Side-chain replacements in a minibinder against a DNA-binding protein

The binder covered a patch of strands and adjoining loops on its target, a DNA-binding protein or possibly one domain of it. This surface mixed aromatic and aliphatic side chains with glutamines, serines and an arginine. All structures and binding effects described here were computed, and none was measured.

Target sequence: MDVKVGRTYRAKRPAESGGLVNDRTVQWIGSVGQVQYDGPAVRRGSRYPIVSRAAFEAWADRDVTDELPTGEYQDWADYRASQPSA

Starting binder, 90 residues: QKKKKSLTLEQLQELVKKEFPEEYQELAKSVLYMLEYYVGIGKRITAKDVFEEDRKNMAKIYAEKVGPEKAKKLAKKIFKFLKRKLKEAQ

Co-folded model of the target and the binder:
């Protein structure tokens, strides 16, 4: 999987956080392969989570950047309604 | 006092380059860029920007490359050095 700064990724098993899909937007990537991200599950006022590239890729399903409203995360209800079995 | 209370990224890079052997340099580079990211590009870094939580996270990530014991050792030495130098600048 190609992990890029500024791109937003969806989990293999999407979940709700604060009424939004728990997508992750990559903030930066370090030289030892670390990935730092933001997203609805990141608590305000805390430092942004940093995980290994392997851990991020194990969590991520696909790049959803172009599927999202500009500067926003998807509403959980809209996500649920968009699924084939919904 | 007339001395600065902080150091630039470039000053810290030079200190790390001089202080540590090659095996530390990859992790040290990542630590310094992490600090720049949190503080802001072009802004000065202080001792208060150096957190134990970040040390633990960086060690955990680097353990995938060199094993947990070596990663912990390298991260501890780098973070201890950075915090000491930043406190000396204050």
């Amino acid at each position: 999987m190609d992990v890029k700064v500024g791109r937003t990724y969806r989990a293999k098993r999407p979940a709700e956080s604060g009424g939004l899909v728990n997508d992750r937007t990559v903030q930066w990537i370090g030289s030892v392969g670390q990935v730092q991200y933001d997203g609805p599950a990141v608590r305000r006022g805390s430092r942004y989570p940093i995980v290994s590239r392997a851990a991020f890729e194990a969590w991520a399903d696909r790049d959803v950047t172009d599927e999202l409203p500009t500067g926003e995360y998807q509403d959980w209800a809209d996500y649920r309604a968009s699924q084939p079995s919904a | 006092q007339k001395k600065k209370k902080s150091l630039t990224l470039e000053q810290l890079q030079e200190l790390v380059k001089k202080e540590f052997p090659e095996e530390y340099q990859e992790l040290a580079k990542s630590v310094l860029y992490m600090l720049e990211y949190y503080v802001g590009i072009g802004k000065r870094i202080t001792a208060k920007d150096v957190f134990e939580e970040d040390r633990k996270n960086m060690a955990k990530i680097y353990a995938e490359k060199v094993g947990p014991e070596k990663a912990k050792k390298l991260a501890k030495k780098i973070f201890k050095f950075l915090k000491r130098k930043l406190k000396e600048a204050q």

The first variant applied Ser30→Asp + Tyr38→Asp to helix 2 of the starting binder. Ser30 had hydrogen-bonded to target Ser31, Gln34 and the Val32 backbone. Tyr38 had lain against target Gln36, Arg47 and Ile50, with hydrogen bonds to Gln36 and the Tyr48 backbone. With both replacements in place, the binder was predicted to far outperform the start, and it became the current lead.

Asp30 kept the bonds to target Ser31 and Gln34 and settled against Trp28 and Gly30, while Asp38 retained the Arg47 contact and the Tyr48 backbone bond. Among other shifts, binder Tyr33 reached target Trp28, binder Lys65 reached target Val32, and binder Glu26 moved from Val32 to Ser31. Carboxylates may suit the hydrogen-bond donors and positive charge here, but neither replacement could be credited alone.

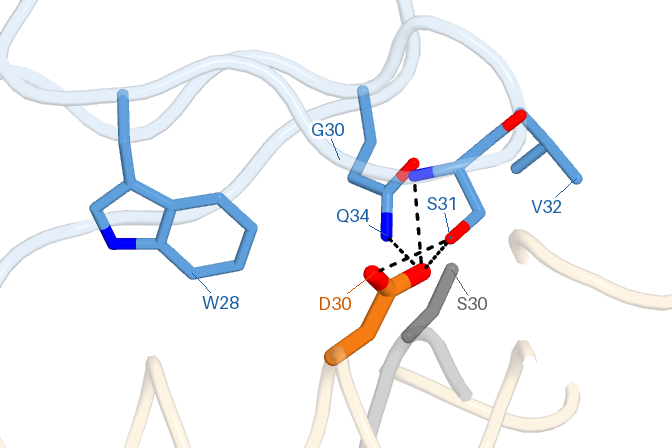
Ser30→Asp beside target Trp28, Gly30, Ser31, Val32 and Gln34, with the old side chain gray, the new one orange and target residues blue. Each close-up shows one of several predicted models, with close polar atoms joined by dashes; a bond that most other predictions lack is treated as absent in the text.

Asp30→His + Tyr33→Ile changed the aspartate bonded to target Ser31 and Gln34, along with the tyrosine resting on target Trp28. For predicted binding, the pair was highly detrimental, and the current lead was kept. No reliable bound arrangement emerged. A bulkier histidine may have been unable to reproduce the aspartate's hydrogen bonds, although the isoleucine could also have contributed.

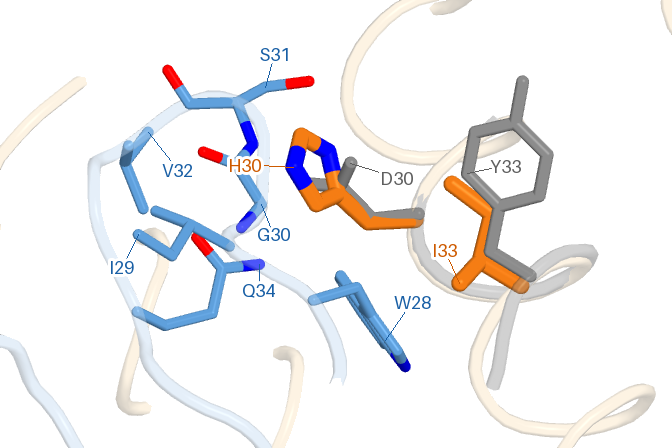
Asp30→His + Tyr33→Ile, overlaid on the earlier design's pose near target Trp28, Ser31 and Gln34.

Glu26→Met + Asp54→Leu exchanged acidic residues for hydrophobic ones. Glu26 in helix 2 had touched target Ser31, and Asp54 in helix 3 had formed a salt bridge with target Arg47. When these replacements were introduced, computed binding weakened sharply, and neither was kept. The binder's position became uncertain. Leucine cannot pair with arginine's charge, a plausible cause that could not be separated from the change at position 26.

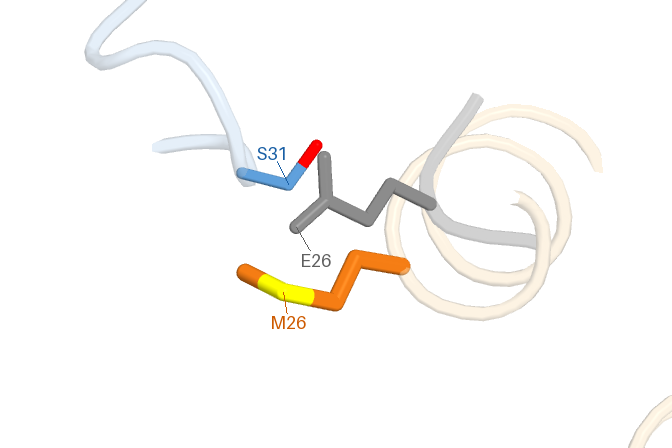
Glu26→Met beside target Ser31.

Tyr33→Val shortened the helix 2 side chain that leaned on target Trp28. Following this replacement, the modelled complex showed improved binding, and the variant became the current lead. Valine still touched Trp28, so the contacts did not explain the gain. A compact hydrophobic group may simply have fitted against the indole ring more easily than tyrosine did.

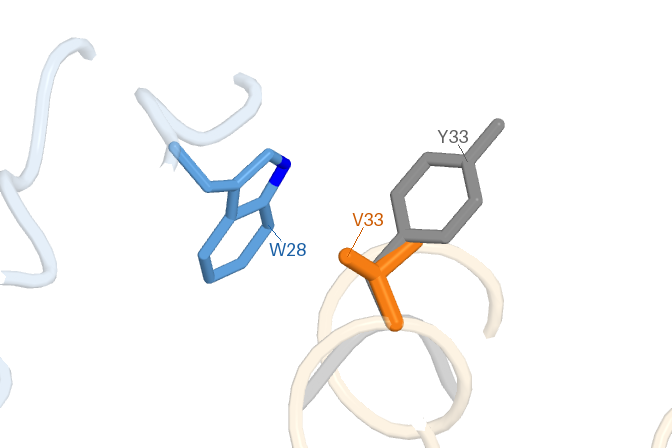
Tyr33→Val beside target Trp28.

Lys65→His altered a helix 3 residue that lay against target Val32. With histidine in place, the binder was predicted to outperform the current lead, and it took over that role. His65 kept the contact and added a hydrogen bond to the Val32 backbone, while binder Ile61 picked up contact with target Ser52. The ring probably helped by offering both a packing surface and a polar nitrogen, with less flexibility than lysine.

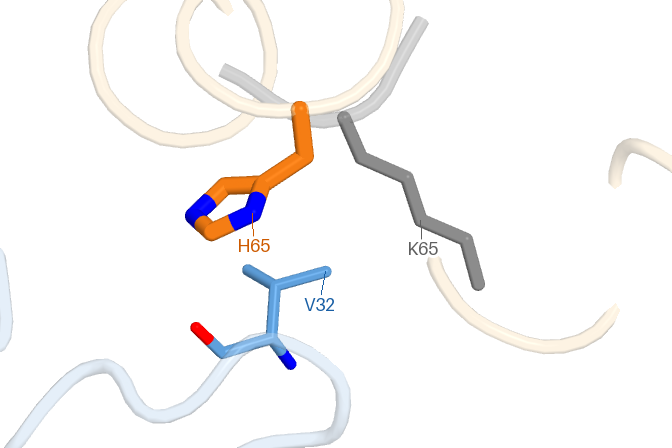
Lys65→His beside target Val32.

Leu74→Gln put a polar side chain at a helix 4 position that had no lasting contact with the target. As far as computed binding went, it was neutral and was not carried forward. Glutamine also stayed clear of the target, which probably explained the lack of effect.

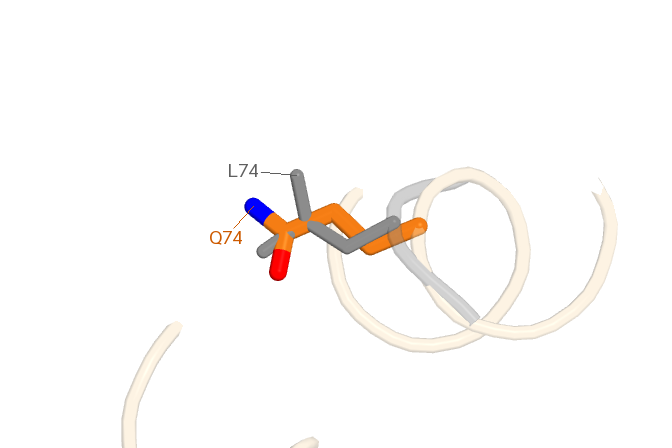
Leu74→Gln, with no target residue near enough to draw.

Glu10→Ser + Lys77→Glu changed charged residues in helices 1 and 4, both outside the interface. When the pair was introduced, predicted binding stayed about the same, and the current lead remained. Neither new residue engaged the target. Elsewhere, binder Glu53 gained a salt bridge to target Arg47 and binder His65 lost its backbone hydrogen bond, shifts that may have been minor or offset each other.

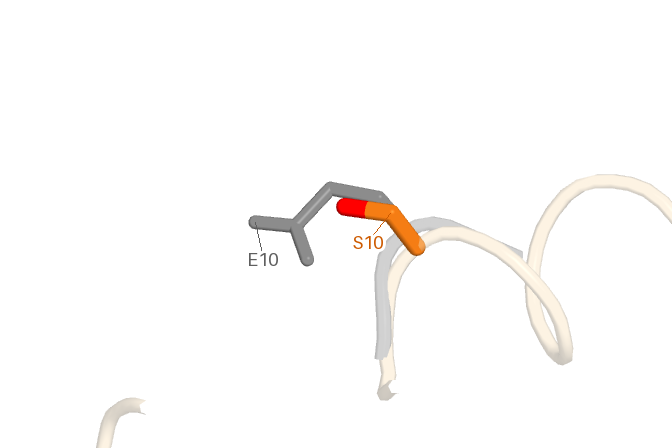
Glu10→Ser, with no target residue within drawing range.

Phe51→Val replaced an aromatic residue in a binder loop that rested against target Arg47. Following the change, the modelled complex showed severely impaired binding, so phenylalanine stayed. Valine still touched Arg47, binder Asp38 gained a salt bridge to it, and binder Glu64 bonded to target Ser52. However, binder Glu26 and Ile61 lost touch with target Ser31 and Ser52, respectively. A small branched group probably could not replace the broad ring face that phenylalanine offers an arginine.

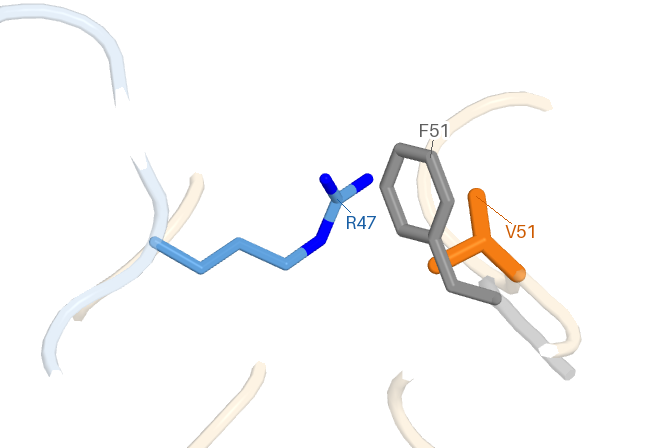
Phe51→Val beside target Arg47.

Glu10→Ser was then made alone, at the helix 1 position away from the target. With serine in place, the binder roughly matched the current lead in predicted binding and did not displace it. Serine found no target partner either, suggesting that this side chain mattered little to the interface.

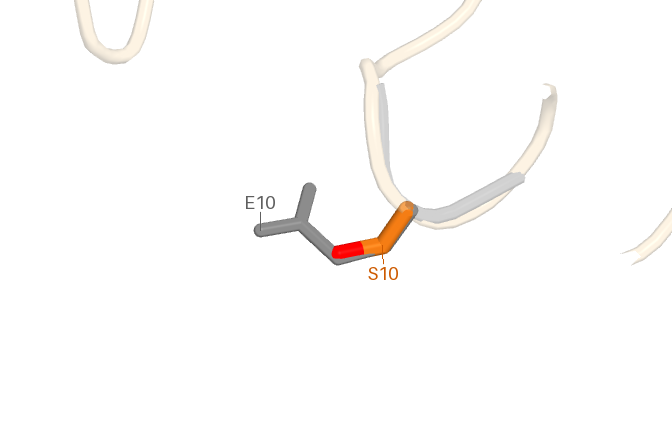
Glu10→Ser, with no target residue close enough to appear.

Ile61→Val + Phe79→Tyr combined changes in helices 3 and 4. Ile61 had nestled among target Gln34, Ile50, Val51 and Ser52, whereas Phe79 had no persistent target contact. For computed binding, the combination was strongly detrimental and was dropped. The binder could not be placed with confidence. Shortening the isoleucine may have loosened its packing, though the added hydroxyl at position 79 could also have disturbed the binder's own fold.

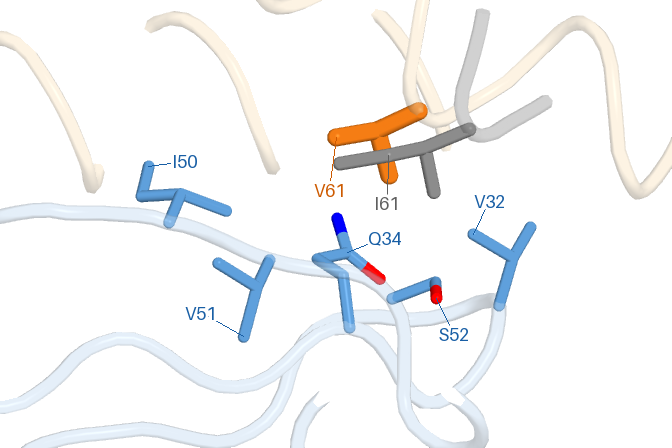
Ile61→Val among target Val32, Gln34, Ile50, Val51 and Ser52.

Lys5→Gly removed a side chain from the loop near the binder's N terminus, where it had not engaged the target. When glycine was introduced, predicted binding was essentially unchanged, and the current lead stood. Glycine made no regular contact either. Binder Ile61 lost its contact with target Ser52, apparently at little cost.

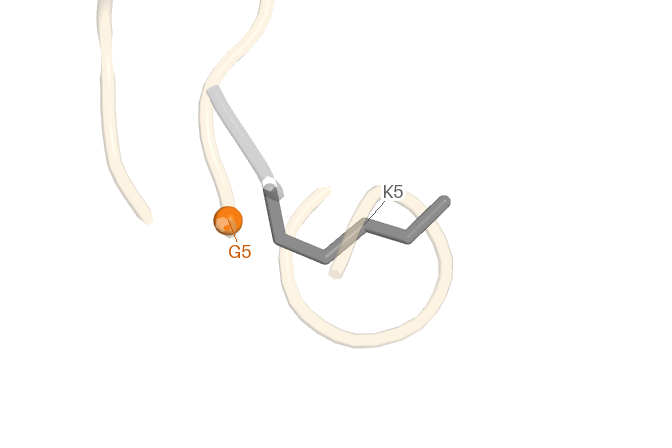
Lys5→Gly, with no target residue near enough to show.

Ile61→Phe enlarged the helix 3 residue seated against target Gln34, Ile50, Val51 and Ser52. Following this replacement, the modelled complex showed impaired binding, and isoleucine was retained. Phenylalanine reached the same residues, but binder Asn57 lost its hydrogen bond to the backbone of target Ile50. The larger ring may have held the helix a little too far from the target for that bond.

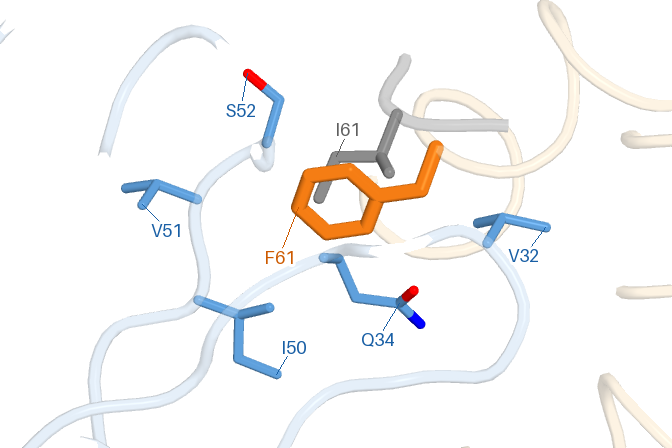
Ile61→Phe among target Val32, Gln34, Ile50, Val51 and Ser52.

Glu53→Leu removed a charge from a helix 3 residue that had only grazed target Arg47. With leucine in place, the binder was predicted to fall far short of the current lead and was set aside. It had no dependable bound position, and so faint an original contact did not explain the loss. Glutamate may have contributed through longer-range attraction to the arginine.

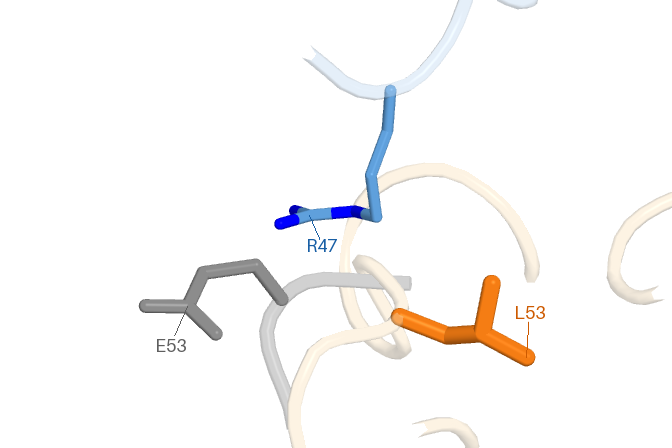
Glu53→Leu, overlaid on the earlier design's pose near target Arg47.

Tyr37→Leu + Ile61→Met altered both contacting helices. Tyr37 had lain against target Gln27, Trp28, Gln36 and Tyr48 and hydrogen-bonded to the Gln27 backbone, while Ile61 had occupied the patch around target Ile50. In terms of predicted binding, the pair was very harmful and was not adopted. The complex was too uncertain to assign new contacts. Leucine lacks tyrosine's ring and hydroxyl, and methionine is more flexible than isoleucine, so either could have been responsible.

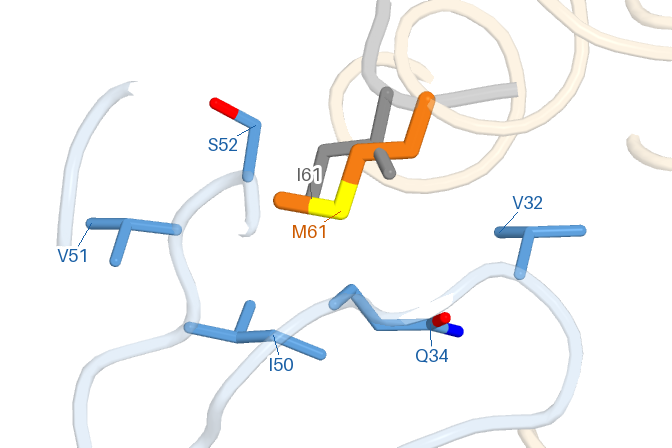
Ile61→Met among target Val32, Gln34, Ile50, Val51 and Ser52.

Glu26→Lys + Val33→Pro changed helix 2 residues that had touched target Ser31 and Trp28, respectively. When both were introduced, computed binding weakened greatly, and the current lead was unchanged. No trustworthy placement resulted. Proline may have distorted the helix, and the charge reversal may have been unfavorable, but their effects were not separated.

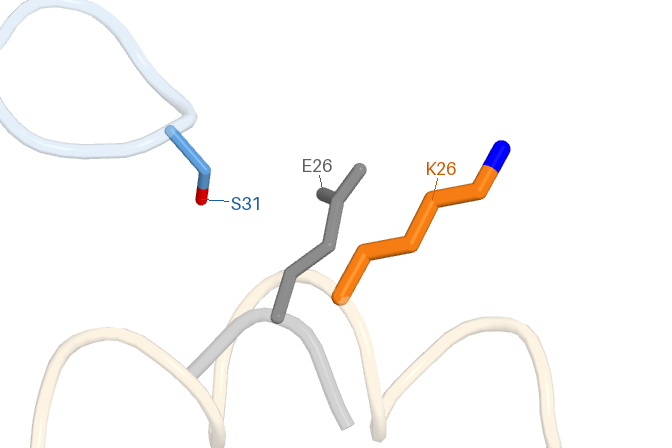
Glu26→Lys beside target Ser31.

Phe51→Gln substituted a polar amide for the binder loop's ring against target Arg47. Following this replacement, the modelled complex showed much poorer binding, and it was not kept. Glutamine hydrogen-bonded to Arg47, and binder Glu53 gained a salt bridge there. Meanwhile, binder Asp38 lost its bond to the target Tyr48 backbone, and binder Glu26 and Ile61 again parted from target Ser31 and Ser52. Together with the valine result, this suggested that extra polar contacts could not make up for the aromatic ring.

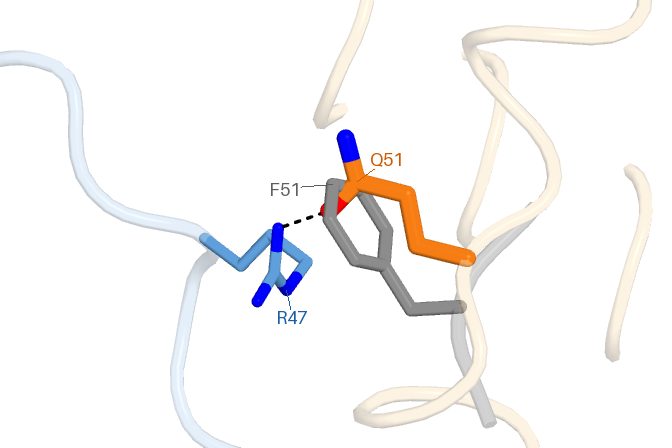
Phe51→Gln beside target Arg47.

The best design overall carried Ser30→Asp + Tyr33→Val + Tyr38→Asp + Lys65→His. It was predicted to bind far better than the start, and its interface was modelled with confidence.

Final sequence: QKKKKSLTLEQLQELVKKEFPEEYQELAKDVLVMLEYDVGIGKRITAKDVFEEDRKNMAKIYAEHVGPEKAKKLAKKIFKFLKRKLKEAQ

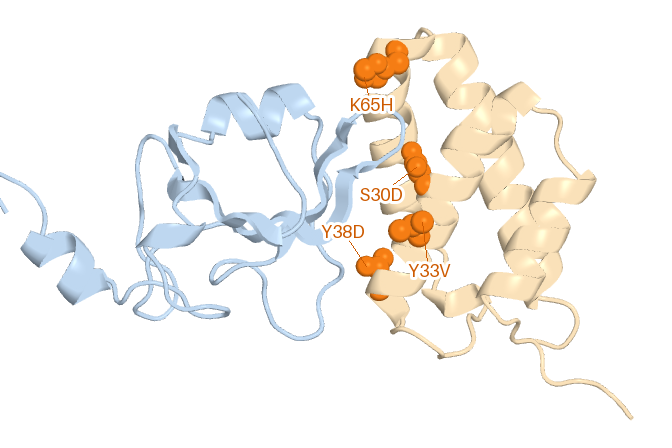
The whole final complex, with the target pale blue, the binder pale orange and the side chains that differ from the start as orange spheres.

Along binder helix 2, the predictions favored aspartates at positions 30 and 38, introduced together, with the first bonding to target Ser31 and Gln34 and the second to the target Tyr48 backbone. They preferred a compact valine at 33 against target Trp28, alongside the broadly contacting binder Tyr37. Around target Arg47, they favored an aromatic ring at binder position 51 and acidic residues at 53 and probably 54. Further along helix 3, the preferred design had Asn57 bonding to the target Ile50 backbone, a medium-sized branched isoleucine at 61, and histidine at 65 against target Val32.

The predictions argued against removing the ring at binder position 51, putting leucine at 53 or enlarging 61 to phenylalanine. Histidine at 30, proline at 33, leucine at 37 and loss of the acids at 26 and 54 also looked unfavorable, though each was seen only in combination. Replacements at 5, 10, 74 and 77, away from the interface, offered no predicted gain.